# Nanobody mutants against a DUF3194 domain-containing protein

The target is a DUF3194 domain-containing protein from Methanobacteriales.

Target sequence: MKNKLKNLTQEDLNQISDFISSSAQNFISQKVSQKEINDLDIKVELSYDEKLEVDITIDLSLDDLSSASPDIVDEAIEHSFEVLEPFLDLNFRT

Starting nanobody, numbered sequentially rather than by an antibody scheme: QVQLQESGGGLVQPGGSLRLSCAASGSLDGIYGMGWYRQDPGKGRELVALIDDDMEPEYAGSVKGRFTISRDNAKNTVYLEMSSLKPEDTAVYYCNARLYRLFGVRAHFWGQGTQVTVSS

Predicted structure:
């Protein structure tokens, strides 16, 4: 009746985690060239107990000459949650 | 976009007190809880205190009786009153907000962190 997830398996959680990580990486790559990135670490922690818990943290180290917005990490996290909703709707609802 | 603005960190002597504040703004639909975590260099973030809707505050054992979490829902602001501070409380303190999203997803958002240093 309402938007409801099917019972998720561990393989489903891995697929969701990969989707989130790829979405955040793609968002950042569209805004910052690879040459400007010294290091990018995207951590996606998922847990599932009746409800899906999603925790996304991003550590981005940029070259000193980069002019990228200081908000890019926060924007990438928000984007990842925005695209997650239709991804779940398409692939994992009951 | 969810934004968390932390304040109140600083240097304090053992036995002293500090009050941390965190104001949430932006797209807060579905917010159901806020809290504080802390992190020593080279370690993961550990829970300090949580305050969720319709639940009693929850505290880490190491801070029970010394720290008090409270929330001003009108301002979407959470506070941590820290007293009887010890050198072991030295850490970066992070504000955490938890929001419901579609499908019952529980999304976590984090502030930038504020340094608390307890040193004689």
């Amino acid at each position: 009746m309402k938007n409801k997830l099917k019972n998720l398996t561990q393989e489903d959680l891995n697929q969701i985690s990969d989707f989130i990580s790829s979405s955040a990486q793609n968002f950042i790559s569209q805004k910052v060239s690879q040459k400007e990135i010294n290091d990018l670490d995207i951590k996606v922690e998922l847990s599932y107990d009746e409800k899906l818990e999603v925790d996304i943290t991003i550590d981005l180290s940029l070259d000193d000459l980069s002019s990228a917005s200081p908000d890019i990490v926060d924007e990438a996290i928000e984007h990842s949650f925005e695209v997650l909703e239709p991804f779940l709707d398409l692939n994992f609802r009951t | 976009q969810v934004q968390l603005q932390e304040s109140g960190g600083g240097l304090v002597q053992p036995g002293g007190s500090l009050r941390l504040s965190c104001a949430a703004s932006g797209s807060l639909d579905g917010i159901y809880g806020m809290g504080w975590y802390r992190q020593d260099p080279g370690k993961g973030r550990e829970l300090v205190a949580l305050i969720d809707d319709d639940m009693e505050p929850e505290y880490a054992g190491s801070v029970k009786g010394r720290f008090t979490i409270s929330r001003d829902n009108a301002k979407n602001t959470v506070y941590l009153e820290m007293s009887s501070l010890k050198p072991e409380d030295t850490a970066v303190y992070y504000c955490n907000a938890r929001l419901y999203r579609l499908f019952g997803v529980r999304a976590h958002f984090w502030g930038q962190g504020t340094q608390v240093t307890v040193s004689s």

All structures and binding outcomes here are computed, and none is measured.

## CDR3 along the target's strand and helix

Carrying A107G, the binder is predicted to bind far more weakly than the starting design, which stays the running best. Ala107, in the binder's CDR3, rests against Phe81 on a target helix, and the mutant has no reliably modelled pose. Glycine removes the methyl group and frees the backbone, and either effect could be responsible.

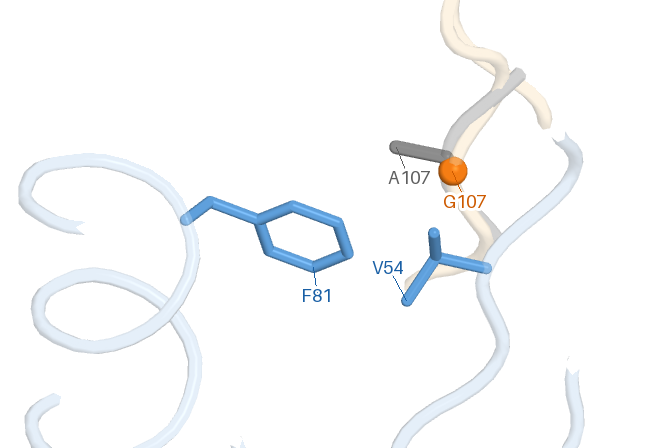
A107G, with the old side chain in gray, the new residue in orange, and target Val54 and Phe81 in blue. In every panel, a dashed line is a polar contact in that particular model; only those that persist from model to model count as bonds in the text.

Swapping in R106N is expected to leave a weaker binder. Arg106 in CDR3 forms backbone hydrogen bonds with target strand residues Leu52 and Val54, lies against Lys51 and makes a salt bridge with Glu53. The mutant cannot be placed with confidence, but a short, neutral asparagine could not keep that salt bridge, which may explain the loss.

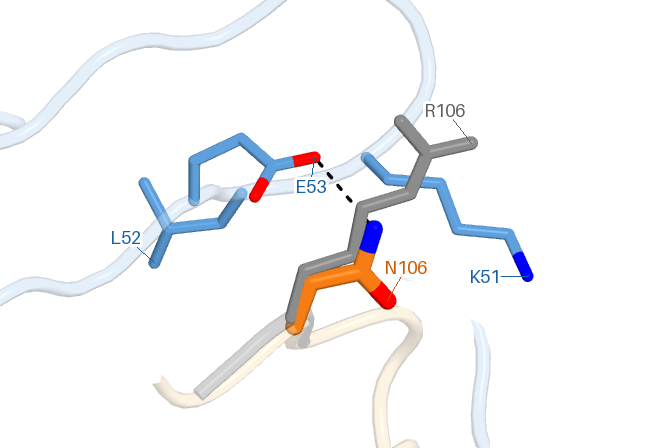
R106N beside target Lys51, Leu52 and Glu53.

For predicted binding, F103W+G104P is strongly detrimental. In CDR3, Phe103 sits against target Asn3, Leu5, Leu88 and Asp89, while Gly104 only grazes target Lys51 and Leu52. No dependable pose emerges for the mutant. Tryptophan may be too bulky or proline too restrictive, but their effects cannot be separated.

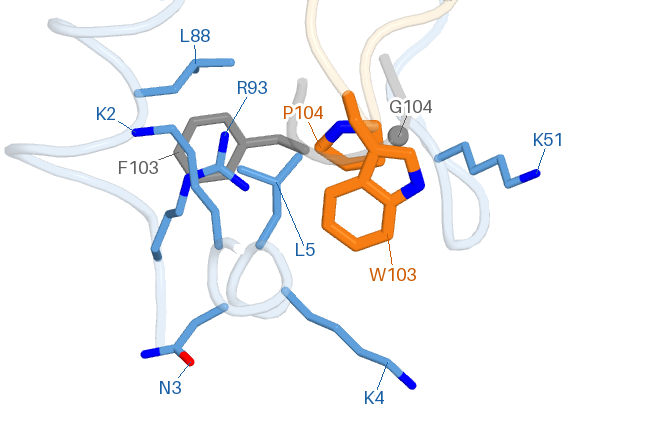
F103W+G104P with target residues including Asn3, Leu5, Lys51 and Leu88.

With A107P+F109L, modelled binding is severely impaired. Both original CDR3 residues touch target Phe81, and Phe109 also reaches target Ile77. The mutant's placement is uncertain. Proline might distort the neighbouring backbone pairing, and leucine might cover the helix less well than an aromatic ring.

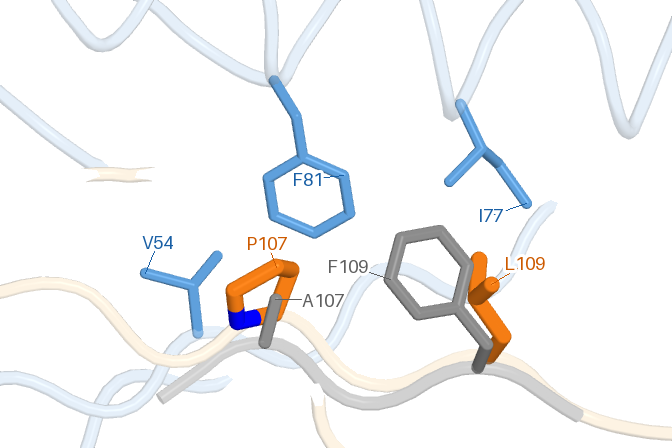
A107P+F109L near target Val54, Ile77 and Phe81.

## CDR3 among the target's charged side chains

Swapping in F103S gives a stronger predicted binder, which becomes the running best. The phenyl ring's contacts give way to a hydrogen bond from the Ser103 backbone to target Arg93. Binder Gly104 gains backbone pairing with target Leu52, while binder Gln1 and Leu102 pick up target Asp74 and Leu84, respectively. A small polar residue may let the loop settle closer to the strand.

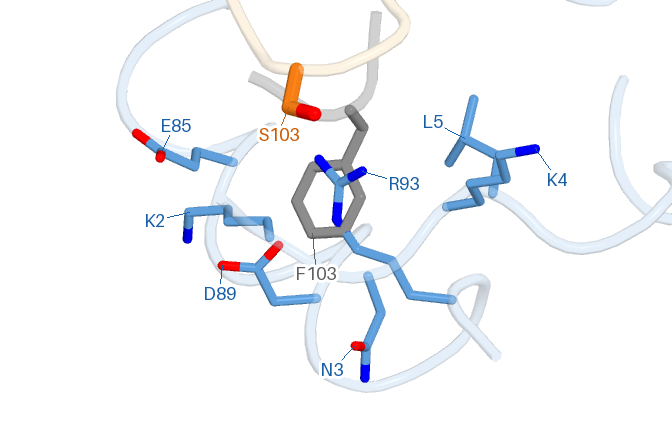
F103S with target residues including Asn3, Leu5, Asp89 and Arg93.

For computed binding, R101I is about neutral and is not kept. Arg101 in CDR3 forms a salt bridge with target Glu78 and leans on Phe81, whereas isoleucine retains only the Phe81 contact. Contacts elsewhere with target Asp74, Leu84 and Val54 also disappear. The even outcome suggests that this salt bridge is dispensable.

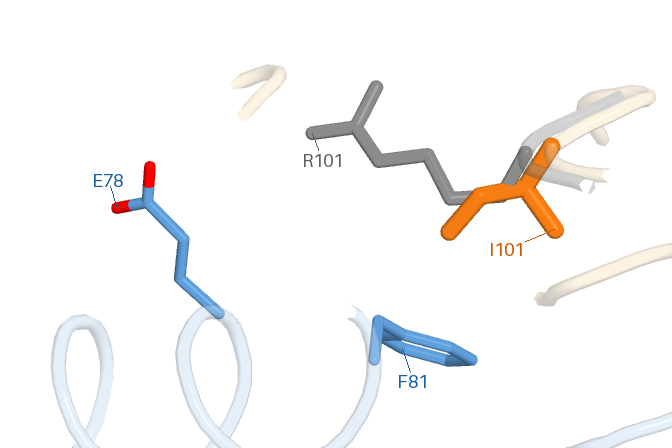
R101I beside target Glu78 and Phe81.

Carrying G104D, the binder improves in predicted binding and becomes the running best. Glycine's backbone bond to target Leu52 is replaced by aspartate's contact with Leu5 and salt bridge with Arg93, both in target loops. Binder Ser103 loses its bond to Arg93, and binder Gln1 leaves Asp74. The new charge pair plausibly outweighs these losses.

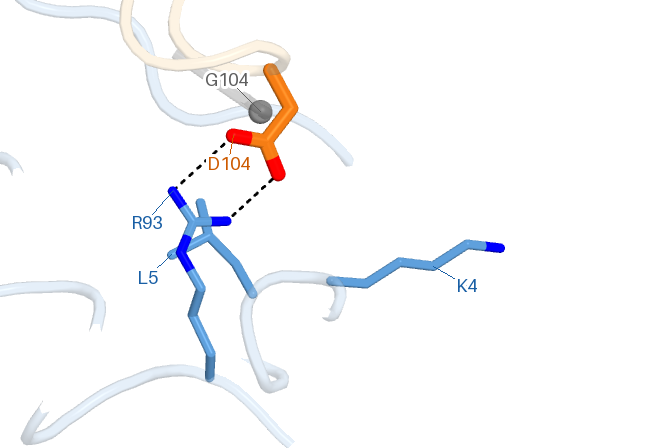
G104D with target Lys4, Leu5 and Arg93.

Swapping in H108R is predicted to leave a far weaker binder. His108 in CDR3 pairs with the backbone of target Val54 and lies against Asp55. Arginine keeps both interactions and adds a salt bridge with Asp55, so the contacts do not explain the result.

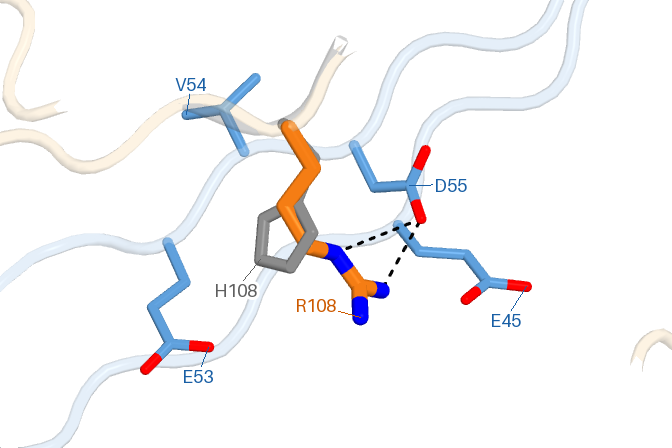
H108R with target Glu45, Glu53, Val54 and Asp55.

For modelled binding, R101L is beneficial, and it joins the running best. Leucine gives up the salt bridge with target Glu78 and stays against Phe81, while binder Phe109 loses touch with target Ile77. Leucine's shape may suit the aromatic ring. Hydrophobicity alone is an incomplete explanation, since isoleucine brings no gain, although that mutant lacks Asp104.

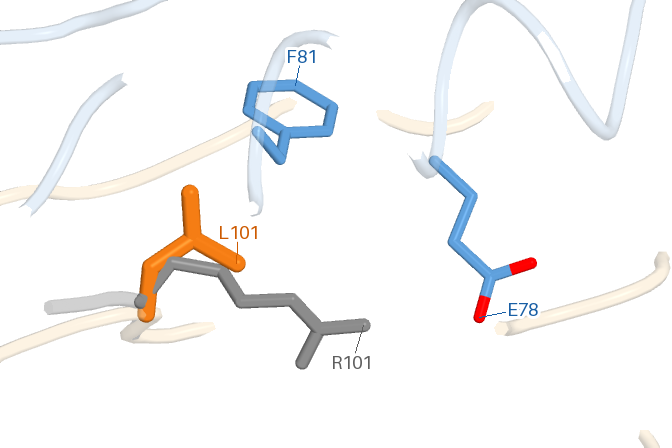
R101L beside target Glu78 and Phe81.

With L102S, predicted binding is essentially unchanged, and the running best stands. Leu102 in CDR3 rests on target Glu85, while serine only brushes Lys2, Glu85 and Arg93. New contacts may compensate: the backbones of binder Gln1 and Ser103 hydrogen-bond to target Glu78 and Lys51, respectively, and binder Val105 meets target Leu88.

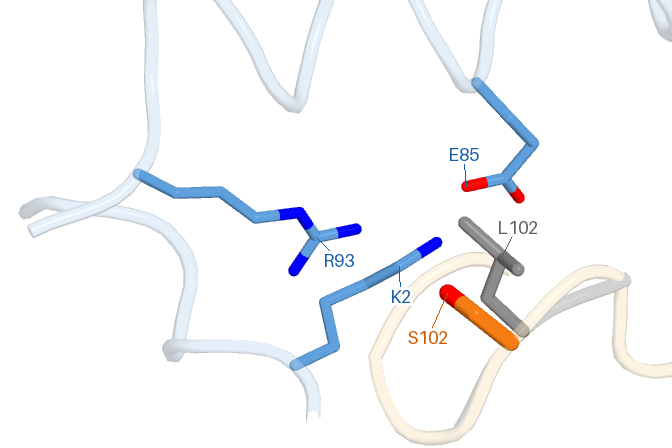
L102S near target Lys2, Glu85 and Arg93.

## CDR2 and the CDR3 loop

Swapping in E56N+L99A yields a stronger computed binder, and both changes are carried forward. Neither position 56 in CDR2 nor position 99 in CDR3 touches the target steadily, before or after. Binder Arg106 loses its close packing against target Glu53 but keeps the salt bridge. The contacts do not account for the gain, and neither change can be credited alone.

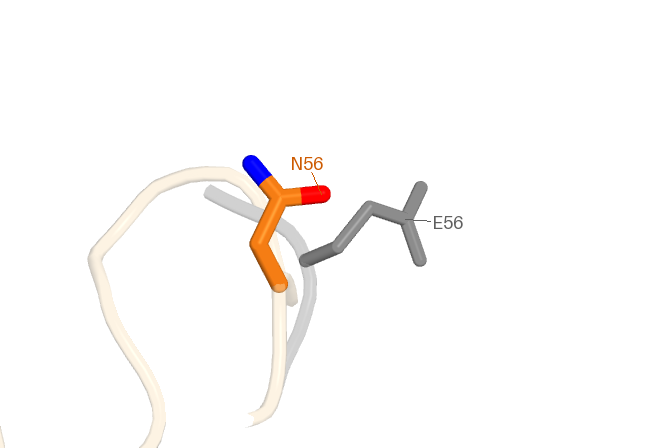
E56N, with no target residue near enough to draw.

For predicted binding, L102S is again about neutral on this updated running best. This time serine replaces leucine's packing against target Glu85 with a hydrogen bond to the same residue, perhaps an even trade. The binder keeps Leu102.

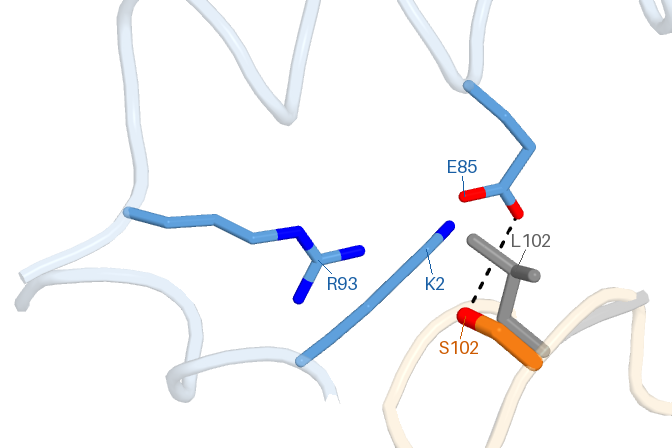
L102S with target Lys2, Glu85 and Arg93.

Carrying D54G, the binder is expected to bind about as well as the running best, and the change is not kept. Neither aspartate nor glycine at this CDR2 position makes a lasting target contact, which may be why removing the charge matters little.

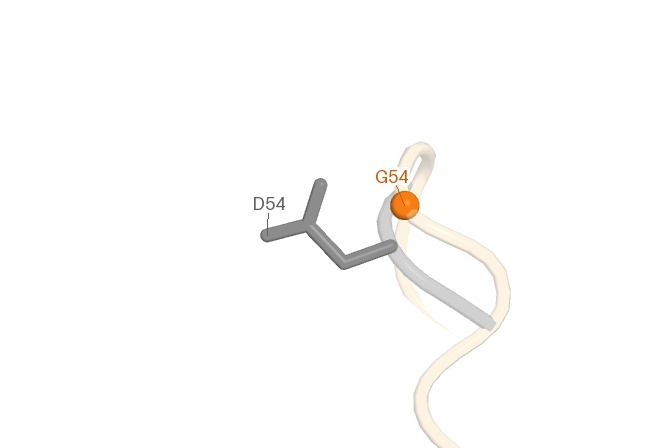
D54G, with no target residue within drawing range.

Swapping in Y100G+R106K leaves a much weaker predicted binder. In CDR3, glycine loses Tyr100's contact with target Lys51. Lys106 keeps the backbone pairing with target Leu52 and Val54 and touches Lys51 and Glu53, but lacks arginine's salt bridge despite its positive charge. The missing ring, the missing bridge or a looser loop could each contribute.

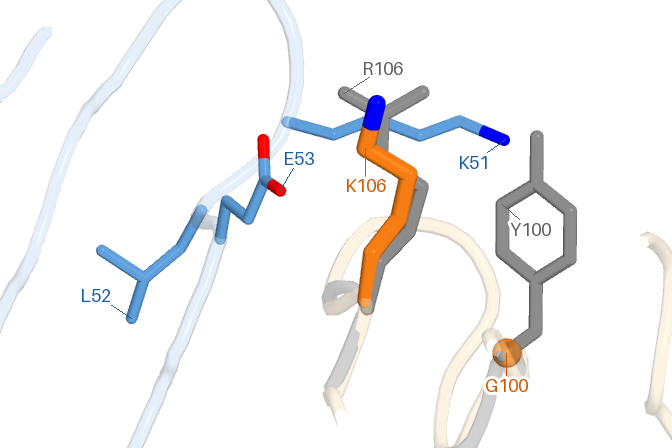
Y100G+R106K beside target Lys51, Leu52 and Glu53.

For modelled binding, P57T is roughly neutral, so the binder retains Pro57. Neither residue at this CDR2 site engages the target steadily, and proline's rigidity appears unimportant here.

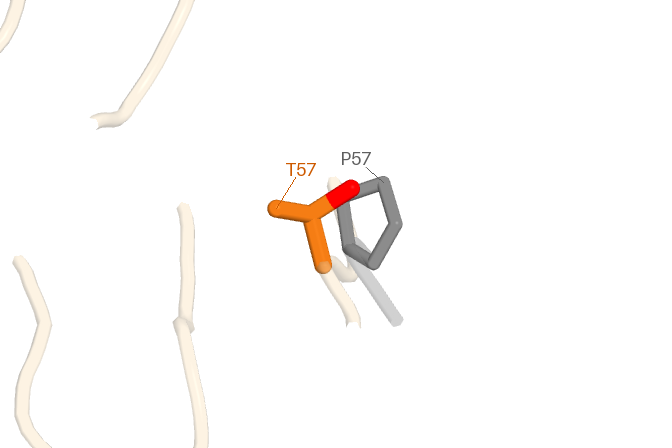
P57T, with no target residue close enough to show.

With D104N, the binder is greatly impaired in predicted binding. In the running best, Asp104 lies against target Leu5, hydrogen-bonds to its backbone, pairs with the Leu52 backbone and forms the Arg93 salt bridge. Asparagine keeps only the Leu52 pairing. Binder Tyr100 also loses target Lys51, while binder Arg106 regains packing against Glu53. Because asparagine is nearly the same size as aspartate, the charged carboxylate is probably what matters.

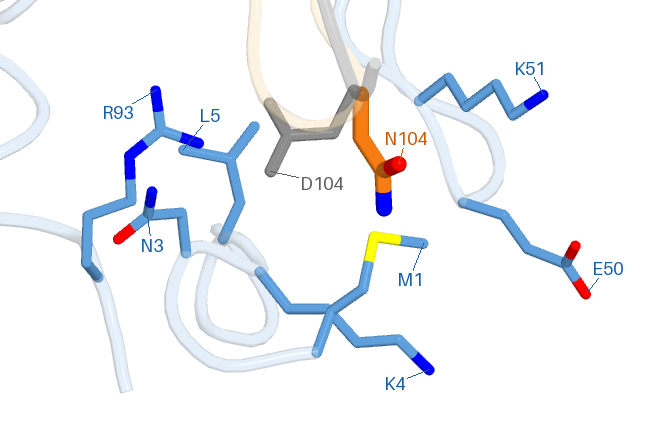
D104N with target residues including Lys4, Leu5, Lys51 and Arg93.

## The whole interface

The overall best design carries E56N+L99A+R101L+F103S+G104D. It is predicted to bind far better than the starting nanobody, with a confidently modelled interface.

Final sequence: QVQLQESGGGLVQPGGSLRLSCAASGSLDGIYGMGWYRQDPGKGRELVALIDDDMNPEYAGSVKGRFTISRDNAKNTVYLEMSSLKPEDTAVYYCNARAYLLSDVRAHFWGQGTQVTVSS

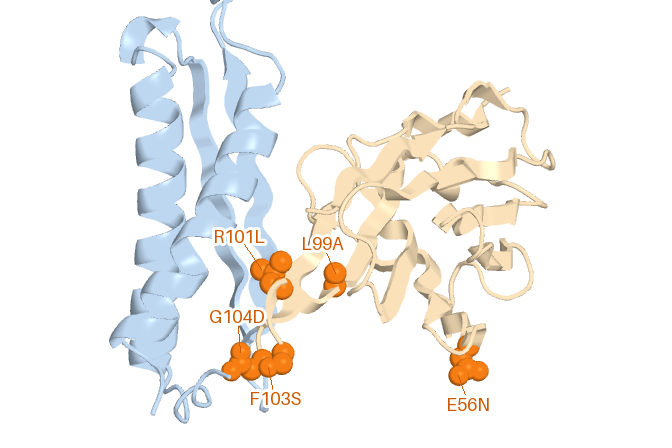
The final complex, with the target in pale blue, the binder in pale orange and side chains that differ from the start as orange spheres.

The predictions favor a CDR3 whose backbone pairs with target Leu52 and Val54 through binder positions 104, 106 and 108. Charge is favored at particular sites: aspartate at 104 facing target Arg93 and the Leu5 backbone, and arginine at 106 facing target Glu53. Against target Phe81, they favor the nonpolar side chains of binder Leu101, Ala107 and Phe109. Binder Tyr100 and Trp110 add contacts with target Lys51 and Asp55, respectively, though neither is tested alone.

Small, polar serine is preferred to phenylalanine at binder position 103, and E56N+L99A is favored as a pair. Binder positions 54, 57 and 102 tolerate the changes tried. The predictions argue against glycine at 107, asparagine at 104 or 106, and arginine at 108 despite its added salt bridge. They also disfavor Y100G+R106K and both paired changes that put proline into CDR3.